Mutating a minibinder against sporulation protein YabP

Target, YabP from Halobacteroidaceae (possibly a single domain): MSKHQVRMDNRELLEIEGVIEVINFSDEQISLATELGPLLILGEDLNIQQLNLDNGELIVDGYINGLDYSQDDNGDGILSNLFK

Starting binder, 79 residues: PRIVYFRMTMDALLYARELRRYGLVRGINIVNDPNAYKIVPDPEQRPKYRMTFPPLPGADEREIDYLARKYRGVIEPAN

Predicted structure:
Amino acid sequence: MSKHQVRMDNRELLEIEGVIEVINFSDEQISLATELGPLLILGEDLNIQQLNLDNGELIVDGYINGLDYSQDDNGDGILSNLFK
Amino acid sequence: PRIVYFRMTMDALLYARELRRYGLVRGINIVNDPNAYKIVPDPEQRPKYRMTFPPLPGADEREIDYLARKYRGVIEPAN
């Protein structure tokens, strides 16, 4: 059963399910493809503790500043047609 | 199962992507293993990511090895 779940402990440990792929990694940013779309993790001293691409589990430690699902490539919003 | 070690996180991630892209493995597990003693004694140069995967039946082992070297992976000998 596919699902995407995020658990955060103490803003220091992040456990994520439904990870398809880690797109990019640095100690301040991790970008992921997930079952529910792209996810950007923002933080400090980020490190991958475990990545299992068979079951889609990712464990990250460090200091978590944010989780951002707003990487929507269409960026347009439906509202763009209100102003001809 | 094959085991390949990486010092840099992005190298491990890129290798994993290539393996899956070319259908060479079913599943990949990457673990931060600060005790990977089989590689290099210098702690500053010691790889800390251990990737474990079973190759798919019929996978070209030479391609798996080539890709590991391309991304600076250290291949654990079978023996």
């Amino acid at each position: 059963m596919s699902k995407h779940q995020v658990r955060m402990d103490n803003r220091e440990l992040l456990e994520i399910e439904g990870v398809i792929e880690v797109i990019n990694f640095s100690d301040e940013q991790i970008s992921l493809a997930t079952e529910l779309g792209p996810l950007l993790i923002l933080g400090e001293d980020l490190n991958i503790q475990q990545l299992n691409l068979d079951n889609g589990e990712l464990i990250v430690d460090g200091y978590i500043n944010g989780l951002d699902y707003s990487q929507d490539d269409n960026g347009d919003g439906i509202l763009s047609n209100l102003f001809k | 199962p094959r085991i390949v070690y990486f010092r840099m996180t992005m190298d491990a991630l890129l290798y994993a992507r290539e393996l899956r892209r070319y259908g060479l493995v079913r599943g990949i597990n990457i673990v931060n293993d600060p005790n990977a003693y089989k590689i290099v004694p210098d702690p500053e140069q010691r790889p800390k990511y251990r990737m474990t995967f079973p190759p798919l039946p019929g996978a070209d082992e030479r391609e798996i090895d080539y890709l590991a070297r391309k991304y600076r992976g250290v291949i654990e000998p079978a023996n």

The site lay mainly along two stretches of target strand, I20 to F25 and N47 to N52, and the loop that follows the second. The binder's first helix laid T9, M10 and L13 against target V22, N24, F25 and I48, while binder R20 reached the backbone of target I20 and rested on L53. Binder residues 28 to 32, mostly in its second strand, ran alongside target Q49 to L53, and binder Y49 hydrogen-bonded to target N47.

All structures and binding outcomes here were computed, and none was measured. Each variant was compared with its parent, the best design up to that point.

1. N32P changed a residue in the binder's second strand that lay against target Q49 and shared a backbone hydrogen bond with it. The predicted result was a large loss of binding. The variant had no reliable docked position. Proline lacks an amide hydrogen and restricts the backbone, so it probably spoiled the pairing between the binder and target strands.

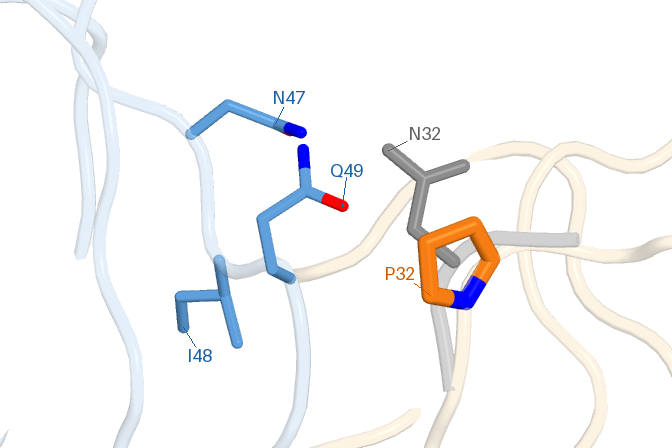
N32P laid onto the parent's pose near target N47, I48 and Q49, with the old side chain gray, the new one orange and target residues blue. Each close-up shows one of several predicted models, with close polar atoms joined by dashes; the text goes by what most predictions agree on, which may be fewer bonds.

2. M10Q, I28V and N32K came together. Binder M10 had rested on target N24 and F25, while I28 and N32 had made both backbone hydrogen bonds and packing contacts with target L53 and Q49, respectively. The variant was predicted to lose much of its affinity. It could not be placed on the target with confidence. Weaker hydrophobic packing at 10 or 28 is a plausible cause, but the three mutations could not be separated.

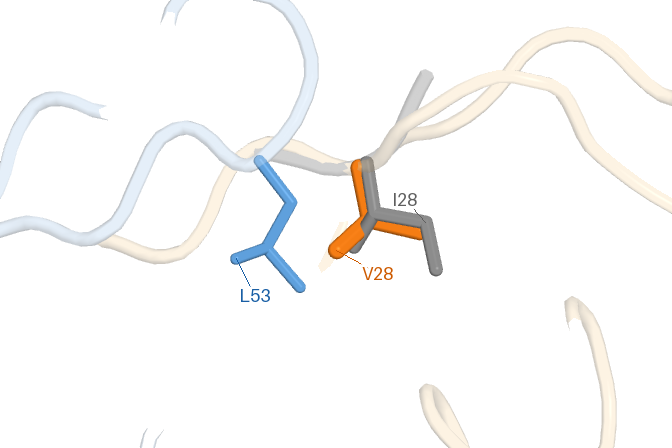
I28V beside target L53, with the variant superimposed on the parent's pose.

3. G27N added a side chain to a binder loop residue that only grazed target D54. The modelled interface was far less stable, and no convincing pose emerged. So slight a contact explains little. Glycine may have been needed because space was tight, or because it let the loop bend into the pairing strand.

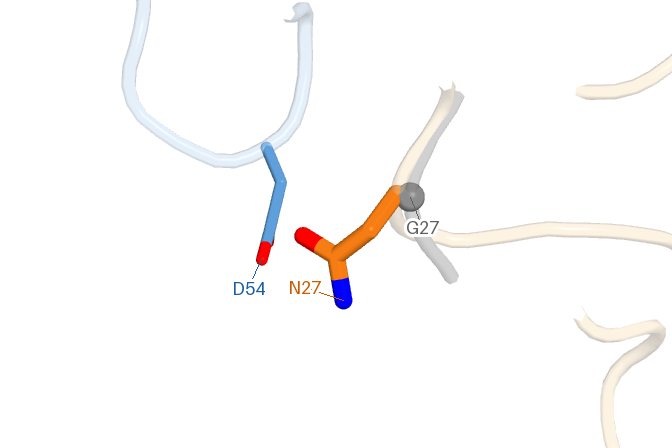
G27N near target D54, overlaid on the parent's pose.

4. Q45G removed the side chain of a binder loop residue that had no persistent contact with the target. Predicted binding was stronger than in the parent. G45 made no steady contact either, so the contacts did not explain the gain. Q45G was carried forward.

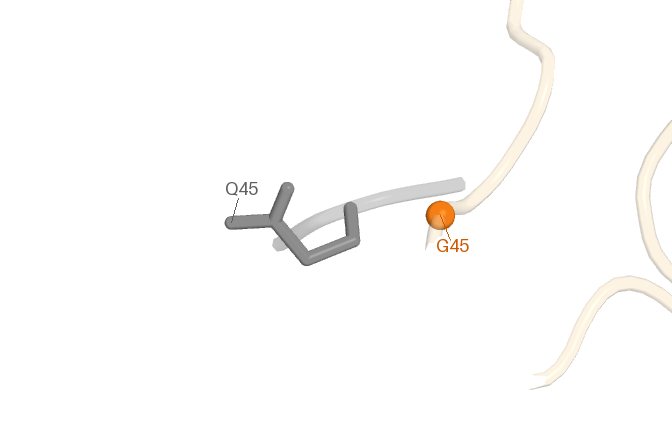
Q45G, with no target residue close enough to draw.

5. I28Q altered the binder loop residue whose backbone hydrogen-bonded to target L53. Computed affinity fell sharply, and the variant found no dependable pose. Glutamine can make the same backbone bond, which points to the side chain. Isoleucine's compact, branched hydrocarbon probably suited the neighboring leucine better than a flexible amide did.

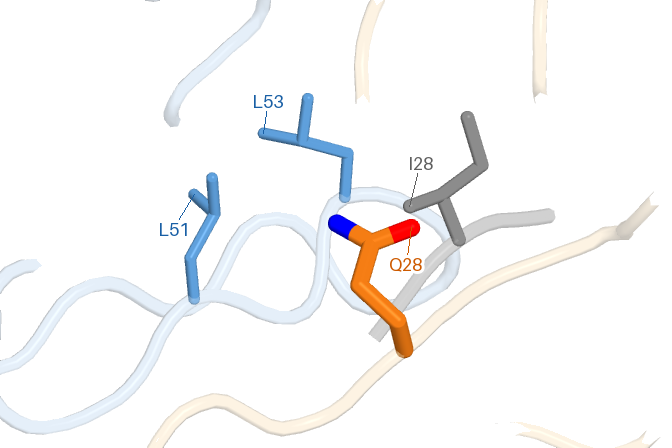
I28Q with target L51 and L53.

6. I28F put an aromatic ring at the same position, again replacing the isoleucine paired with target L53. This was predicted to hinder binding severely, and the docking was again uncertain. Hydrophobicity alone was apparently not enough. With glutamine and phenylalanine each failing alone, and valine failing in company, the position seemed to need isoleucine's particular size and shape.

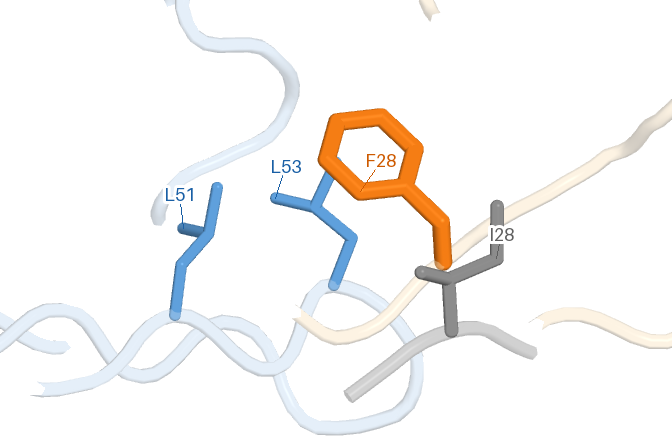
I28F with target L51 and L53.

7. M10L, R17Q and V31T were made at once. Binder M10 had lain on target N24 and F25, and V31 on target Q50. Binder R17, in the first helix, had formed a salt bridge with target E21 and hydrogen-bonded to the backbone of V22 and I23. The prediction was a heavy loss, with no trustworthy complex. Removing the arginine's charge was an obvious suspect, although this variant did not isolate it.

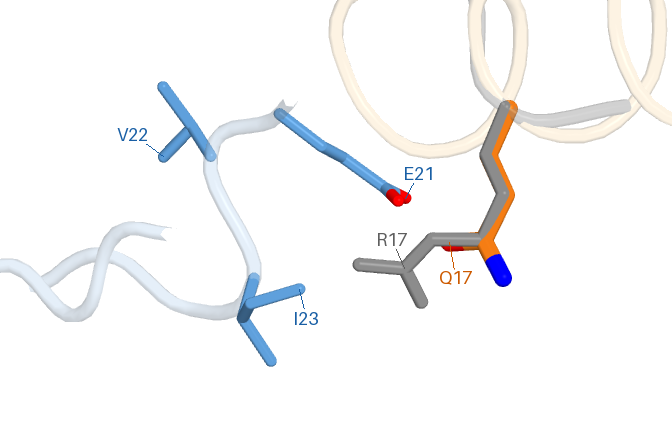
R17Q near target E21, V22 and I23, with the variant laid onto the parent's pose.

8. R17N changed only the binder arginine that engaged target E21 and the adjoining backbone. The variant was expected to lose a great deal of affinity, and it did not settle into a credible pose. Asparagine is neutral and much shorter, so it probably could replace neither the salt bridge nor the reach to the backbone.

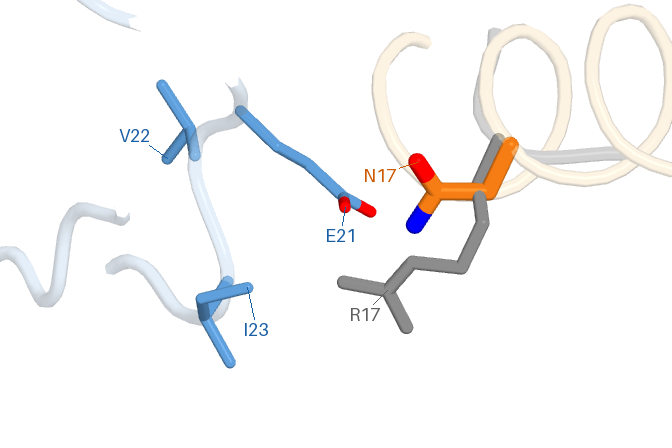
R17N overlaid on the parent's pose beside target E21, V22 and I23.

9. N29E, N32Y and P47L were combined. Binder N29 had hydrogen-bonded to target Q50 and leaned on N52, N32 had paired with target Q49, and binder P47 sat in a loop with no lasting target contact. The predicted interface was much less stable. Yet E29 kept the bond to Q50, Y32 kept the contacts with Q49, and L47 stayed clear of the target. At these positions only the packing on N52 disappeared, which hardly accounted for so large a drop. A new negative charge facing an acidic target, or the loss of a loop-stiffening proline, might have contributed.

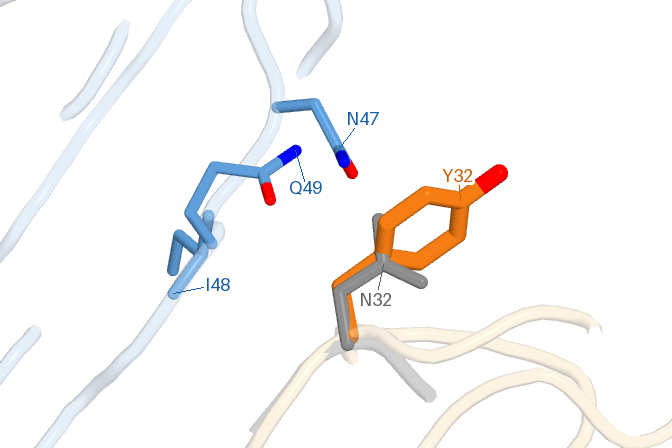
N32Y with target N47, I48 and Q49.

10. R17Q was now made alone, replacing the binder arginine that held target E21 and the backbone of V22 and I23. Modelled binding was far weaker than in the parent, with no well-defined pose. This mutation was therefore enough to account for the loss in variant 7, leaving M10L and V31T unjudged. Glutamine is longer than asparagine and also donates hydrogen bonds, so the failure of both suggested a need for arginine's positive charge and full reach.

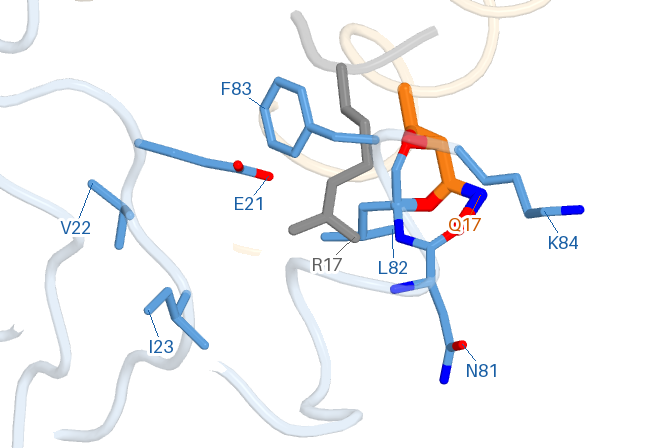
R17Q with target E21, V22 and I23, and residues N81 to K84 at the target's C terminus.

11. P54T replaced a proline in a binder loop that had no regular contact with the target. Predicted affinity rose. T54 formed no lasting contact either, so any benefit was presumably indirect, perhaps through the loop's conformation. P54T joined Q45G in the parent.

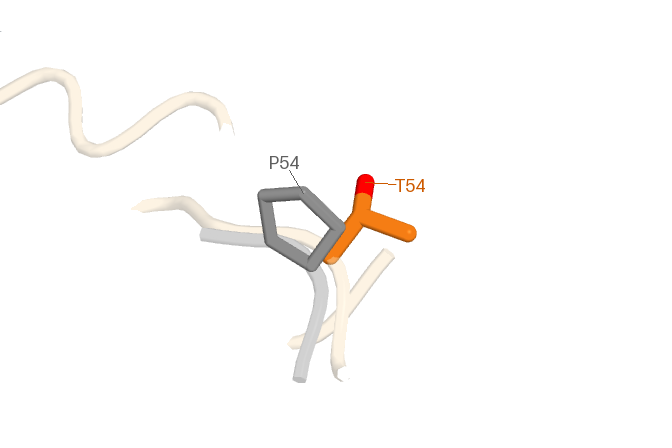
P54T, with no target residue near enough to be shown.

12. T9I, N32Y and R72K were introduced together. Binder T9 had touched target F25, N32 had paired with and rested on target Q49, and R72 lay in a loop without steady target contact. The combination was predicted to help binding. I9 reached target I48 as well as F25, and Y32 kept the Q49 contacts while also lying against target N47. K72 remained out of contact, and binder Y49 lost a hydrogen bond it had in the parent to the backbone of target I48. Broader packing plausibly explained the gain, though no single mutation could be credited. Evidently Y32, also present in variant 9, could be accommodated. All three mutations were kept.

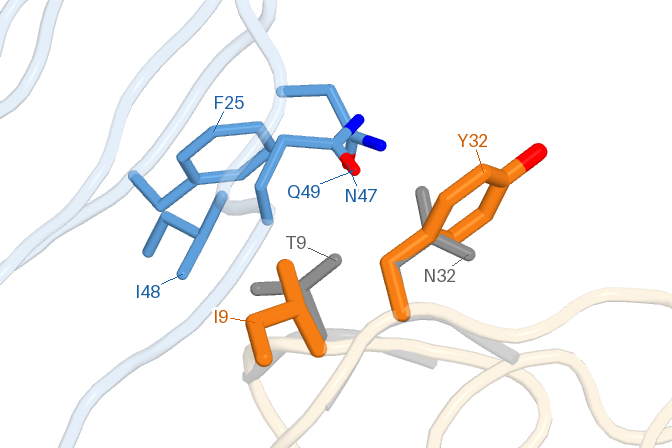
T9I and N32Y with target F25, N47, I48 and Q49.

13. R17I, I30W and Y32E were made in one step. Binder R17 had bound target E21 and the I23 backbone, I30 had paired with and packed against target L51, and Y32 had covered target N47 and Q49 while pairing with the latter. The computed outcome was a large loss, and the binder's placement became unreliable. Given the earlier mutations at 17, losing the arginine could have sufficed, although tryptophan's bulk and glutamate's charge may have added to it.

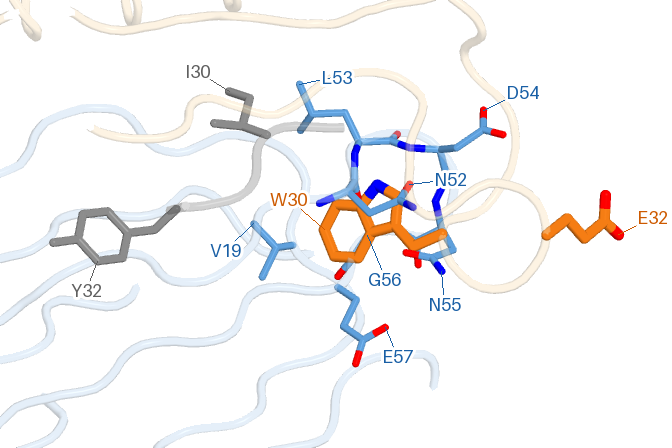
I30W and Y32E laid onto the parent's pose, with target V19 and N52 to E57.

14. N29H changed the binder strand residue that hydrogen-bonded to target Q50 and touched N52. The variant was predicted to keep about the same affinity. H29 preserved both interactions and added packing against Q50, while binder V31 lost its own contact there. Histidine seemed to be a workable polar substitute that merely redistributed the packing. The parent kept N29.

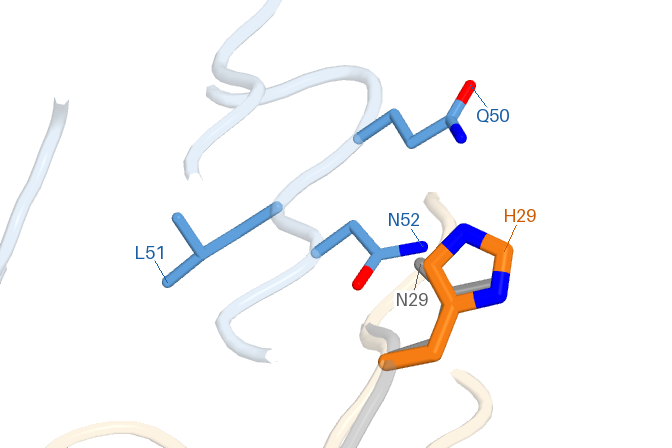
N29H with target Q50, L51 and N52.

15. I30R replaced the binder isoleucine that lay on target L51 and shared backbone hydrogen bonding with it. The interface was predicted to be far less stable, and no secure pose was found. A long, charged side chain probably fitted badly into this hydrophobic spot in the middle of the paired strands.

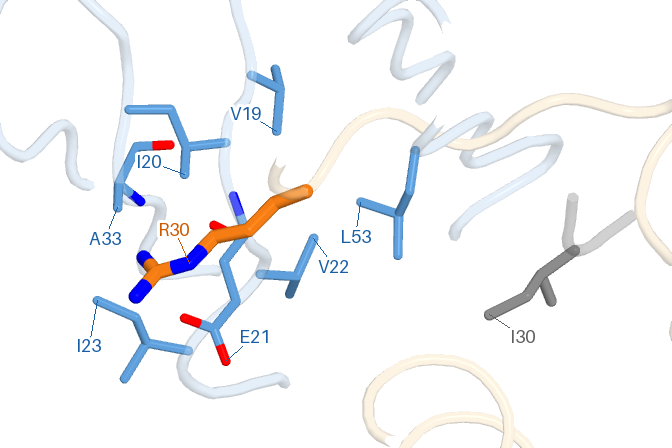
I30R superimposed on the parent's pose, with target V19 to I23, A33 and L53.

16. I9E altered the binder helix residue that packed against target F25 and I48. Predicted binding was much weaker than in the parent. E9 still touched F25 but lost I48, which binder L13 now contacted instead. The original threonine had also lacked the I48 contact, so the likelier cost was placing a negative charge against hydrophobic side chains.

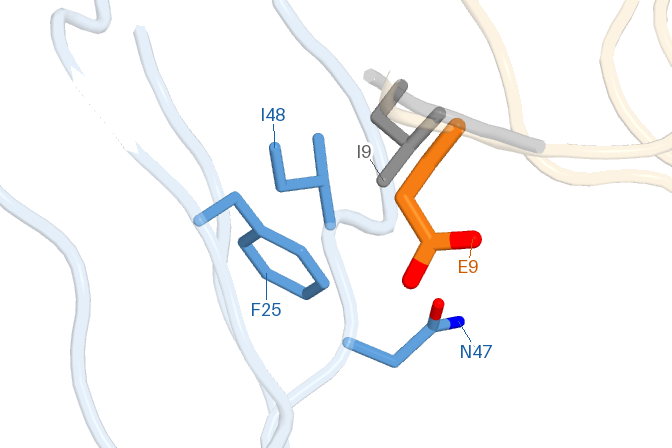
I9E with target F25, N47 and I48.

The best design was variant 12, carrying T9I, N32Y, Q45G, P54T and R72K. It was predicted to bind far better than the starting binder, and its interface was modelled with confidence.

Final binder: PRIVYFRMIMDALLYARELRRYGLVRGINIVYDPNAYKIVPDPEGRPKYRMTFTPLPGADEREIDYLARKYKGVIEPAN

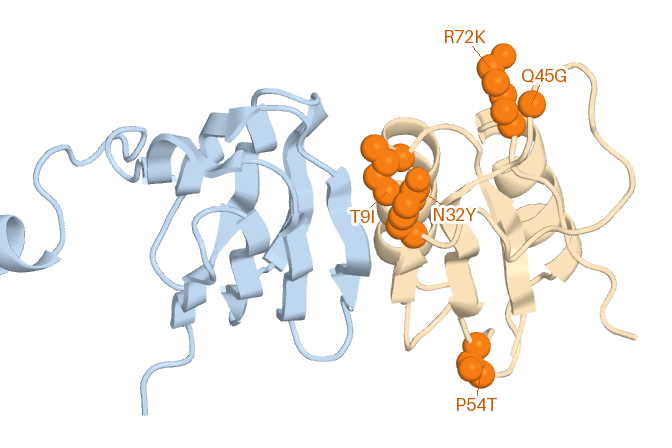
The whole final complex, with the target pale blue, the binder pale orange and side chains that differ from the start as orange spheres.

For this target, the predictions favor a binder whose backbone pairs with target Q49, L51 and L53, supported by a helix over the neighboring surface. In the pairing segment they favor glycine at binder position 27, isoleucine at 28 and 30, and asparagine or histidine at 29 to hydrogen-bond with target Q50. Tyrosine at 32 fitted over target N47 and Q49, although its benefit was never isolated.

On the helix, they favor arginine at 17 for target E21 and the nearby backbone, and a hydrophobic residue such as isoleucine at 9 for target F25 and I48. Binder M10, L13, R20, V31 and Y49 completed the interface but were not varied individually. Q45G and P54T improved predicted binding without evident contacts, so they offer no general rule. The predictions argue against proline in the pairing strand, charge at 9 or 30, a polar or aromatic replacement at 28, asparagine in place of G27, and a shorter, neutral side chain at 17.